Engineer: Our starting design is an antibody Fv against an actinomycete protein containing a HicB-like antitoxin domain.

Target: MADSRTVTVPVVVERDEDGVWCAHAQLRPGLGAHGEGDTEEAALEDLREALTGLIEEFGAPRELSITVAA

Starting design: VH: QVQLQESGPGLVKPSQTLSLTCSFSGFSIATSKGLYGWIRQPSGKGLEWLAHIRYDDRKRYNPSLKSRLTISKDTSKNQVSLKITSVTAADTAVYFCARAELHREGFDSWGQGTLVTVSS VL: DIQMTQSTSSLSASVGDRVTITCRASQSIGSDLNWYQQKPGKAVKLLIYWISNLESGVPSRFSGSGSGTDYTLTISSLQQEDFATYFCQQSNHRTSTFGQGTKLEIK

This is the structural model for those sequences.
């Protein structure tokens, strides 16, 4: 691939009532995705695939990086 | 030329188990990242989603029917199956199988449907 | 569970009309809102996925829009072949729900 970019989004990860790991994130209000898996890492990877598809279709969100004192 | 074909019993007596099979042709469920669903439609009524199974064998069920439903796939036969236990007249419908691309969850390919009648 | 309501069960229109079909969710939903067309004796056809994206082979006279709880399917200039029943559908990745359908009839 000629170019790549990293997009960072807040994520929520939890287990549903069936014990399945579920992850979800929004790129912006009304545009988001979900992932699921047997482990937290599997759910996050599933979500990464879903978000990649949305970014390819709708574009990446604008980001502002800030540095704060620890 | 992806094709989906439902197969079912036509007539089932109340309290029995309804078994349905969807056969795929022109497409391999073993090698594709797909999502395969069952949807039903009572005569003159709307569409009701029943269940889906993903390529990685993860399953989801309509919560109002969950205790009666079992979805499975057999990649060697290129088939997806649904069982509904303890059927009643309310289960009379045309049953469709359908395929979606994973994570888009819009069913882009549907079978023609098979009528199942639950009657004494 | 999320309910999808299509308040209009049937709608009469003429060839050439602009037609709008609405769908309302019982709570705010994300981007997984799809539209389907069903004709008697035919397989169900996906028209629109992700609110507004046309499925391959779907004419550009079809469009989708909406956010939150309110969504619409628009046919900009109705053709003879567009008379059918239209369903919306949402998915939250655990379940999927269809609207009751809107039958579009020839006036």
């Amino acid at each position: 691939m000629a170019d790549s970019r990293t997009v960072t989004v807040p994520v929520v990860v939890e287990r549903d009532e069936d014990g399945v790991w579920c992850a979800h994130a929004q790129l912006r209000p009304g545009l988001g995705a979900h992932g699921e898996g047997d482990t937290e890492e599997a759910a996050l990877e599933d979500l990464r695939e879903a978000l990649t598809g949305l970014i390819e279709e709708f574009g990446a969100p604008r980001e502002l990086s800030i540095t704060v004192a620890a | 030329q992806v094709q989906l074909q439902e197969s079912g019993p036509g007539l089932v007596k109340p309290s029995q188990t309804l078994s349905l099979t969807c056969s795929f042709s022109g497409f391999s469920i073993a090698t594709s990242k797909g999502l395969y669903g069952w949807i039903r439609q009572p005569s003159g009524k709307g569409l009701e989603w029943l269940a889906h199974i993903r390529y990685d064998d993860r399953k989801r069920y309509n919560p109002s029917l969950k205790s009666r439903l079992t979805i499975s796939k057999d990649t060697s036969k290129n088939q997806v199956s649904l069982k509904i236990t303890s059927v009643t007249a309310a289960d009379t419908a045309v049953y469709f199988c359908a395929r979606a691309e994973l994570h888009r969850e819009g069913f882009d390919s549907w079978g023609q449907g098979t009528l199942v009648t639950v009657s004494s | 569970d999320i309910q999808m309501t299509q308040s209009t069960s049937s709608l009469s229109a003429s060839v050439g009309d602009r037609v709008t079909i609405t769908c309302r969710a019982s709570q705010s939903i994300g981007s997984d809102l799809n539209w389907y067309q069903q004709k008697p004796g035919k397989a169900v056809k996906l028209l629109i996925y992700w609110i507004s994206n046309l499925e391959s082979g779907v004419p550009s006279r079809f469009s989708g829009s909406g956010s939150g709880t309110d969504y619409t399917l628009t046919i900009s200039s109705l053709q003879q072949e567009d008379f059918a029943t239209y369903f919306c559908q949402q998915s939250n990745h655990r379940t999927s729900t269809f609207g009751q359908g809107t039958k579009l009839e020839i006036k």

How does it sit?

Analyst: The structures and binding effects may be plausible, but all are computed and none measured. Numbering runs sequentially along each chain. The heavy chain faces acidic residues: its Lys33 pairs with target Glu49, Arg54 with Glu36 and Asp46, Arg58 with Asp38, Arg60 with Asp16 and Glu36, and Lys66 with Asp18. Heavy-chain His103 and light-chain Trp50 and Asn53 meet the target's helical surface, while light-chain Ser31 and His93 touch its strand residues.

Engineer: What does heavy-chain p.Arg54Asn do? This CDR-H2 arginine forms salt bridges with target Glu36 and Asp46.

Analyst: It is predicted to be harmful, so the starting design remains the running best. No reliable pose emerges. Asparagine is short and neutral, and probably cannot hold those carboxylates.

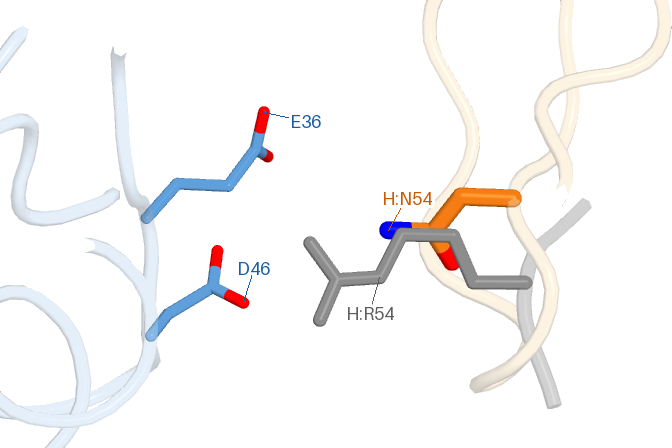
Heavy-chain p.Arg54Asn near target Glu36 and Asp46, with the old side chain gray, the new one orange and target residues blue. These views use one predicted model apiece and draw its polar contacts as dashes; some don't hold up in repeat predictions, and the text doesn't count them.

Engineer: And heavy-chain p.Arg58Ile, in the same loop? The arginine lies against target Glu36, Gly37 and Asp38, pairing with the aspartate.

Analyst: The modelled interface improves, and this becomes the running best. Isoleucine gives up Asp38, keeps Glu36 and Gly37, and adds target Val20. Nonpolar packing on these strands seems to be worth more than the salt bridge.

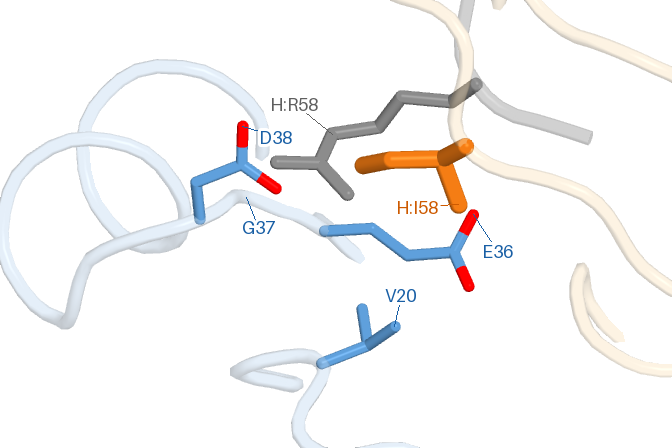
Heavy-chain p.Arg58Ile with target Val20, Glu36, Gly37 and Asp38.

Engineer: What about heavy-chain p.Arg60Tyr + light-chain p.His93Ile? The CDR-H2 arginine now bridges target Asp16, Asp18 and Glu36 and touches Val20. The CDR-L3 histidine rests on target His34.

Analyst: The pair is expected to hurt badly and is dropped. The binder cannot be placed with confidence. Losing the positive charge within an acidic cluster is a likely cause, although this design cannot separate the two changes.

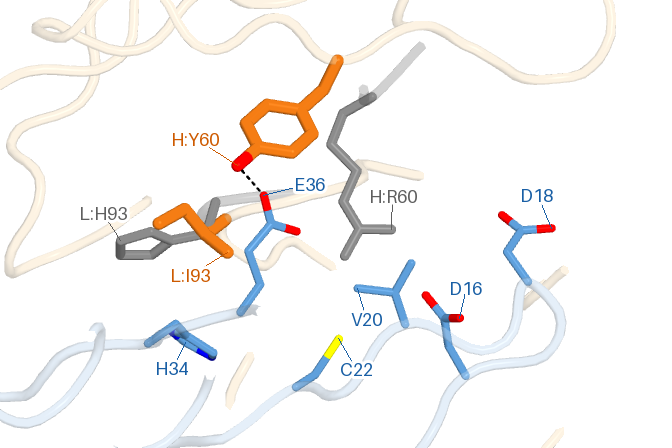
Heavy-chain p.Arg60Tyr + light-chain p.His93Ile with target Asp16, Asp18, His34 and Glu36.

Engineer: Take light-chain p.Asn53Arg + p.His93Gly. The asparagine, in CDR-L2, hydrogen-bonds to target Glu57, and the histidine contacts target His34.

Analyst: Together they are predicted to be helpful, and both carry forward. Arginine makes a salt bridge with Glu57 and reaches target Phe58, while glycine only grazes target His34 and Glu36. Light-chain Ser31 also gains packing against target Leu31. The added helix contact may explain the gain, but neither change is isolated here.

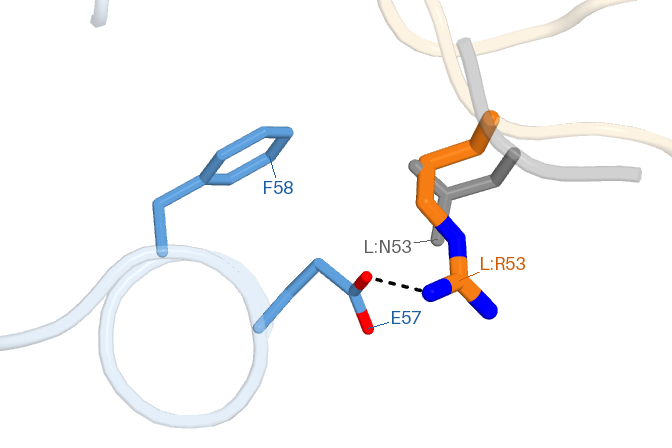
Light-chain p.Asn53Arg with target Glu57 and Phe58.

Engineer: How does heavy-chain p.His103Arg fare? This CDR-H3 histidine hydrogen-bonds to the side chain and backbone of target Asp46, and sits against Asp46, Glu49 and Ala50.

Analyst: The modelled interface deteriorates, so histidine stays. Arginine keeps the backbone bond and the Glu49 and Ala50 contacts, and forms a salt bridge with Asp46, but no longer packs against it. Fit appears to matter more than charge here.

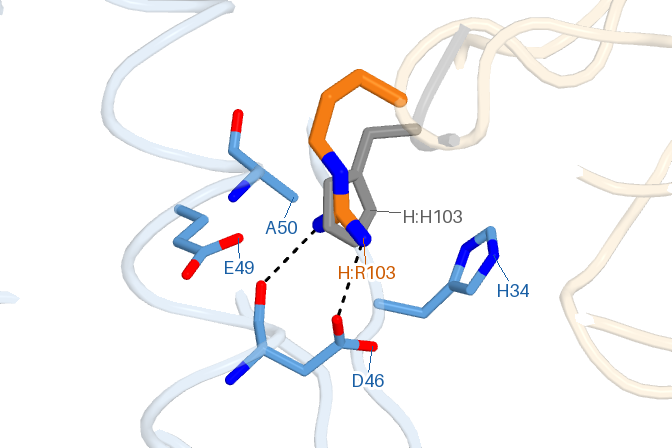
Heavy-chain p.His103Arg with target Asp46, Glu49 and Ala50.

Engineer: Heavy-chain p.Ile58Val shortens the side chain covering target Val20, Glu36 and Gly37. What follows?

Analyst: That is expected to hurt, and the running best keeps isoleucine. Valine touches only Glu36, which suggests that the extra carbon is needed to span the patch.

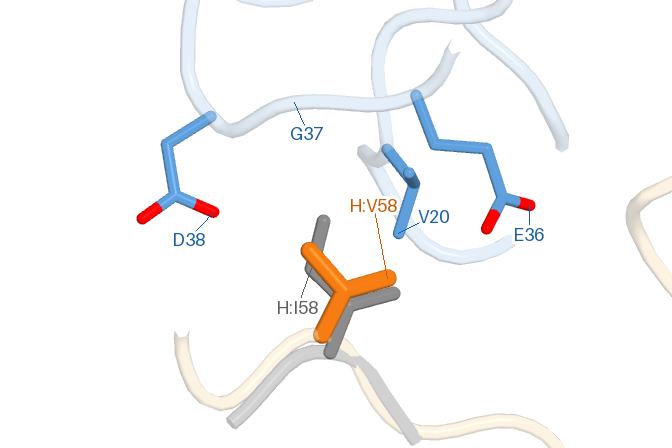
Heavy-chain p.Ile58Val with target Val20, Glu36, Gly37 and Asp38.

Engineer: And light-chain p.Arg53Asn + p.Gly93Arg? The existing arginine engages target Glu57 and Phe58, and the glycine brushes target His34 and Glu36.

Analyst: This design is predicted to be harmful, so neither change is kept. Asparagine makes only faint contact with Phe58, and the new arginine lies on His34. The lost grip on Glu57 may be responsible, though the new arginine could contribute.

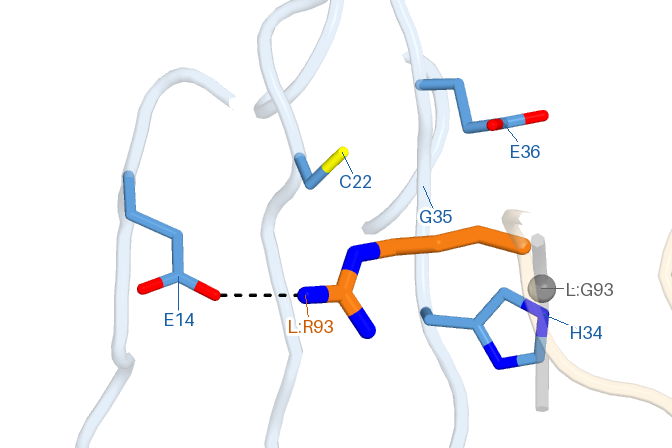
Light-chain p.Gly93Arg with target Cys22, His34 and Glu36.

Engineer: What of light-chain p.Ser91Asn, where a CDR-L3 serine just reaches target His34?

Analyst: It is predicted to be harmless, with no gain, so serine stays. Asparagine finds no lasting target contact, and the position seems to contribute little.

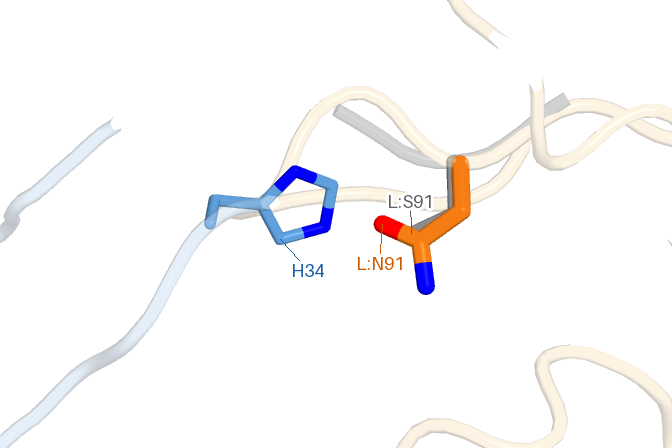
Light-chain p.Ser91Asn with target His34.

Engineer: In CDR-L1, light-chain p.Ser31Asn replaces a serine that touches target Leu31 and hydrogen-bonds to the backbone of Gly32. What happens?

Analyst: The change is expected to help and joins the running best. Asparagine makes the same contacts, while light-chain Arg94 loses its packing against target Cys22. The contacts do not explain the gain.

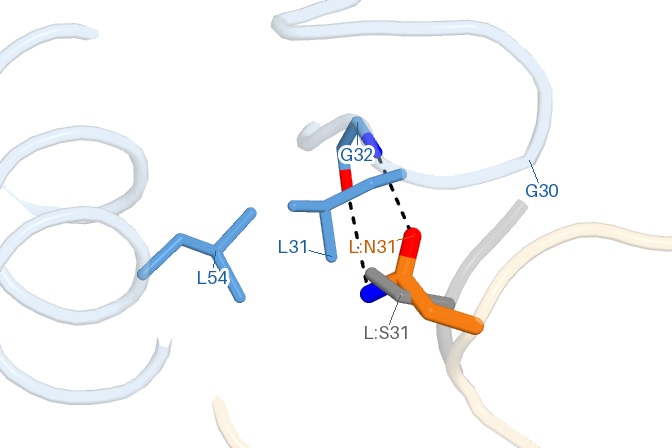
Light-chain p.Ser31Asn with target Gly30, Leu31 and Gly32.

Engineer: Light-chain p.Gly93His restores the starting residue where glycine skims target His34 and Glu36. Does it matter?

Analyst: The modelled interface is about as good as before, and glycine stays. Histidine packs against both residues without evident benefit. That suggests the earlier paired gain came mainly from light-chain Arg53.

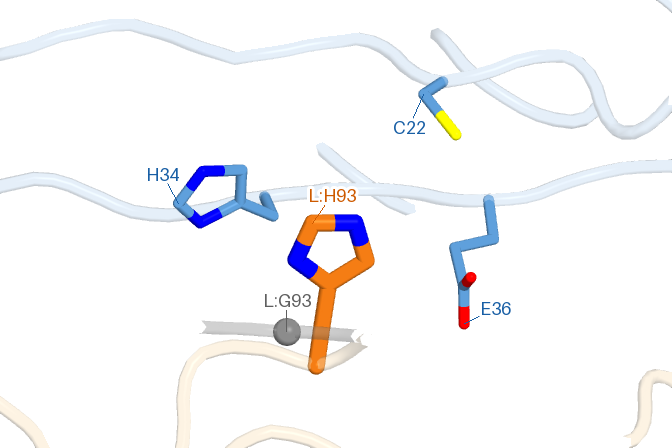
Light-chain p.Gly93His with target Cys22, His34 and Glu36.

Engineer: What about heavy-chain p.His103Leu, replacing the ring that bonds to target Asp46 and rests on Glu49 and Ala50?

Analyst: It is predicted to be harmful and is set aside. Leucine hardly reaches Asp46, although neighboring heavy-chain Arg104 picks up a salt bridge to it and contact with Ala50. As with arginine, the likely problem is losing histidine's combination of close packing and hydrogen bonding.

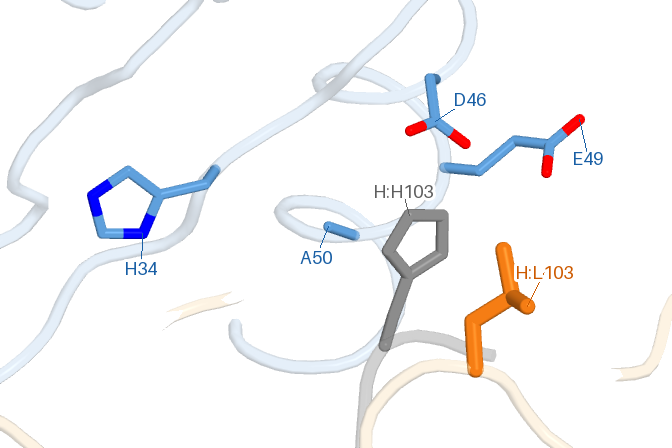
Heavy-chain p.His103Leu with target Asp46, Glu49 and Ala50.

Engineer: Heavy-chain p.Arg54Tyr puts an aromatic ring where arginine bridges target Glu36 and Asp46. How does that do?

Analyst: The modelled interface deteriorates sharply, so arginine remains. There is no dependable pose to inspect. Tyrosine is much larger than asparagine but also neutral, so both results point to a need for positive charge.

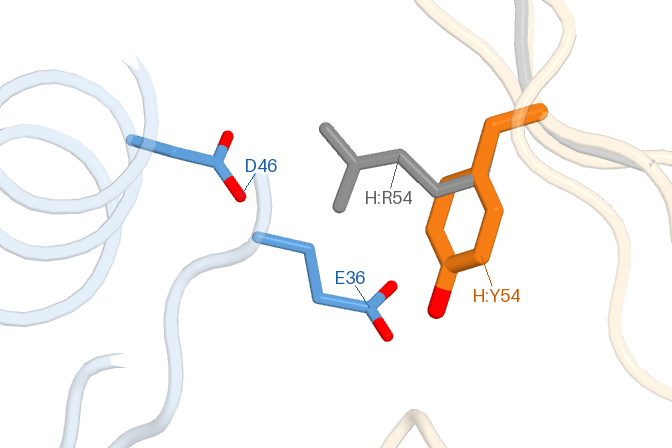
Heavy-chain p.Arg54Tyr laid onto the earlier pose, with target Glu36 and Asp46.

Engineer: And light-chain p.Asn92Asp? That CDR-L3 asparagine has only glancing contact with target His34.

Analyst: It is expected neither to help nor to hurt, leaving the running best unchanged. Aspartate touches His34 just as lightly, and is probably too peripheral for its charge to matter.

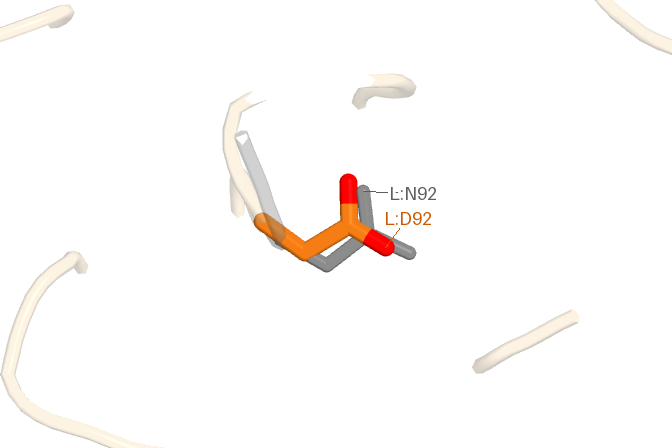
Light-chain p.Asn92Asp, with no target residue close enough to draw.

Engineer: How about light-chain p.Gly93Ile alone, at the glycine that grazes target His34 and Glu36?

Analyst: This is predicted to be harmless, but is not carried forward. Isoleucine lies against target Cys22, His34 and Glu36 with no apparent payoff. Its tolerance here implicates heavy-chain p.Arg60Tyr in their earlier joint loss, although the background has since changed.

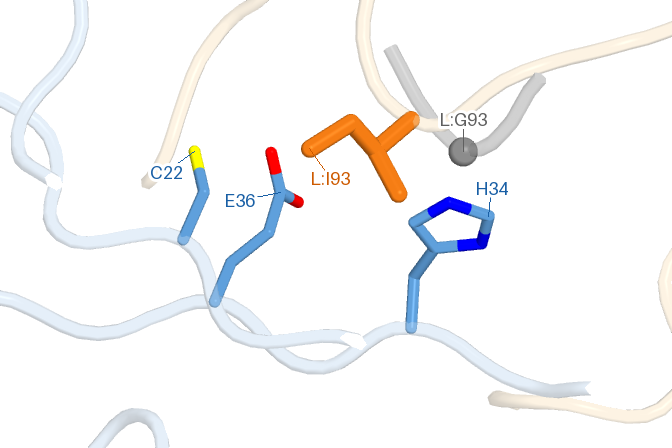
Light-chain p.Gly93Ile with target Cys22, His34 and Glu36.

Engineer: Light-chain p.Trp50Ser replaces the CDR-L2 ring lying across target Leu54, Glu57 and Phe58. What is the prediction?

Analyst: It is expected to hurt, and tryptophan is retained. Serine has no stable contact, and heavy-chain His103 also loses packing against target Asp46 and Glu49. The broad ring probably covers the helix's hydrophobic patch and steadies nearby contacts.

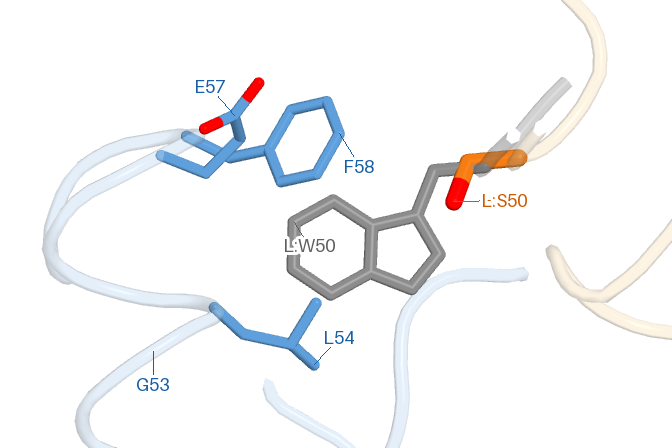
Light-chain p.Trp50Ser with target Gly53, Leu54, Glu57 and Phe58.

Engineer: Consider heavy-chain p.Arg54Tyr + p.Arg60Trp. Between them, these arginines pair with target Asp16, Asp18, Glu36 and Asp46.

Analyst: The modelled interface deteriorates, and both arginines stay. The binder adopts a different pose, with tyrosine on target His34 and tryptophan against target Ala33 and Leu54, hydrogen-bonding to the Gly32 backbone. These contacts apparently cannot replace the salt bridges.

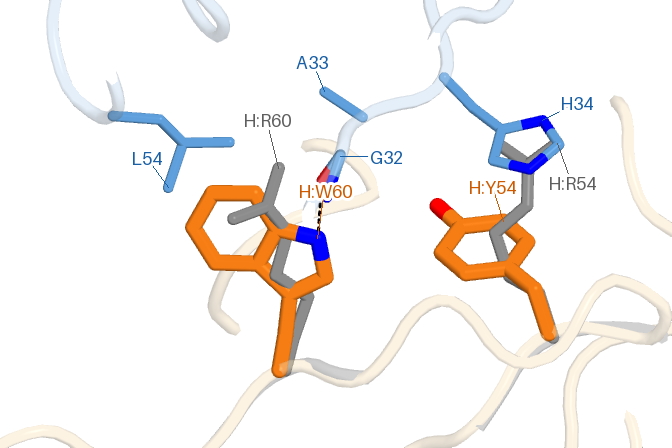
Heavy-chain p.Arg54Tyr + p.Arg60Trp, the old binder laid onto the new pose, with target Gly32, Ala33, His34 and Leu54.

Engineer: What does light-chain p.Arg53Thr do, given that arginine pairs with target Glu57 and touches Phe58?

Analyst: The modelled interface holds about level, so the running best stands. Threonine hydrogen-bonds to Glu57 and rests against it, while light-chain Trp50 gains contact with target Gly53. The salt bridge therefore looks dispensable. The original asparagine also bonded to Glu57, so contacts only partly explain the preferences here.

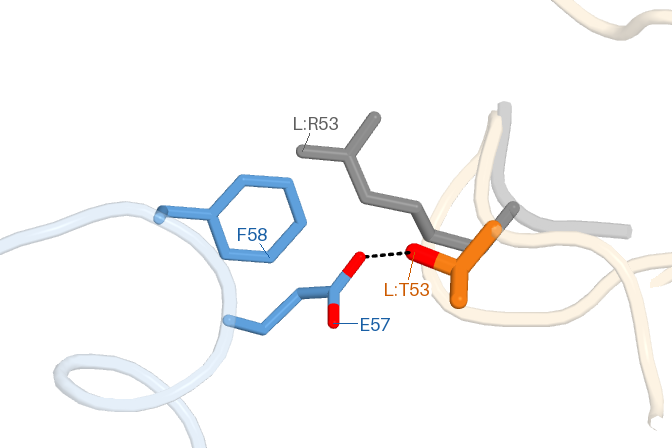
Light-chain p.Arg53Thr with target Glu57 and Phe58.

Engineer: And light-chain p.Gly30Ser? This CDR-L1 glycine lightly touches the target's own Gly30.

Analyst: It is predicted to be harmless but no better, and glycine stays. Serine settles against target Gly30, and light-chain Asn31 gains a hydrogen bond to that residue, backbone to backbone. These additions seem to count for little.

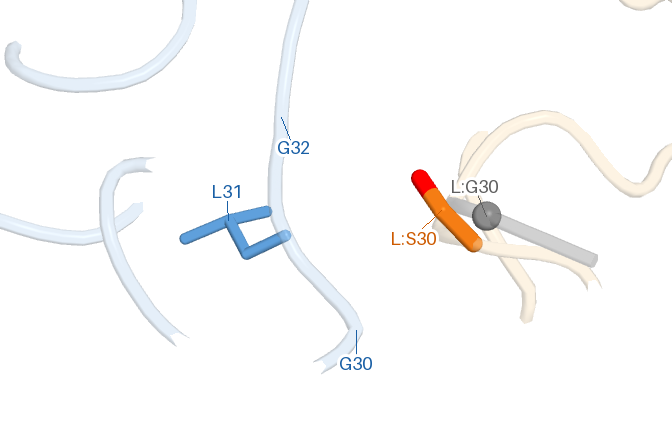
Light-chain p.Gly30Ser with target Gly30, Leu31 and Gly32.

Engineer: Which design is best overall?

Analyst: The one carrying heavy-chain p.Arg58Ile and light-chain p.Ser31Asn + p.Asn53Arg + p.His93Gly. It is predicted to be far better than the start, with moderate confidence in the modelled interface.

Its sequence: VH: QVQLQESGPGLVKPSQTLSLTCSFSGFSIATSKGLYGWIRQPSGKGLEWLAHIRYDDIKRYNPSLKSRLTISKDTSKNQVSLKITSVTAADTAVYFCARAELHREGFDSWGQGTLVTVSS VL: DIQMTQSTSSLSASVGDRVTITCRASQSIGNDLNWYQQKPGKAVKLLIYWISRLESGVPSRFSGSGSGTDYTLTISSLQQEDFATYFCQQSNGRTSTFGQGTKLEIK

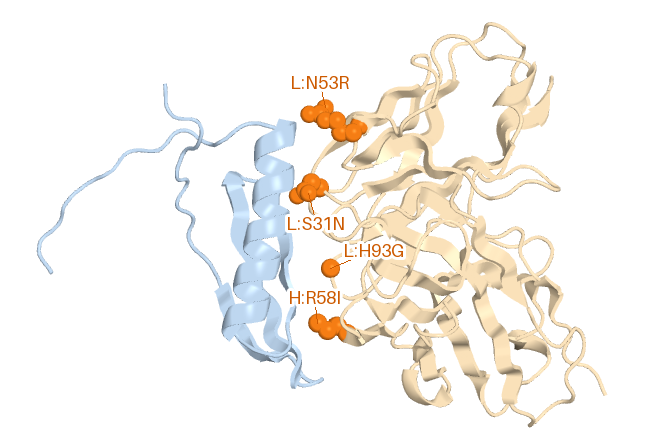
The whole final complex, target pale blue and binder pale orange, with side chains that differ from the start as orange spheres.

Engineer: So what does this target want from a binder?

Analyst: The predictions favor arginines at heavy-chain 54 and 60, facing target Asp16, Asp18, Glu36 and Asp46. Heavy-chain Lys33 and Lys66 and light-chain Arg94 add salt bridges, though no design varies them. Elsewhere, shape seems to lead: isoleucine at heavy-chain 58 to reach target Val20, histidine at heavy-chain 103 to fit against target Asp46, and tryptophan at light-chain 50 to cover target Leu54 and Phe58.

They also favor asparagine at light-chain 31, and arginine or threonine at light-chain 53 beside target Glu57. Light-chain 30, 91 and 92 tolerate the changes tried, and light-chain 93 accepts glycine, histidine or isoleucine. They argue against neutralizing heavy-chain Arg54 or Arg60, shrinking the hydrophobic contacts, or assuming that arginine suits every position near an acidic residue.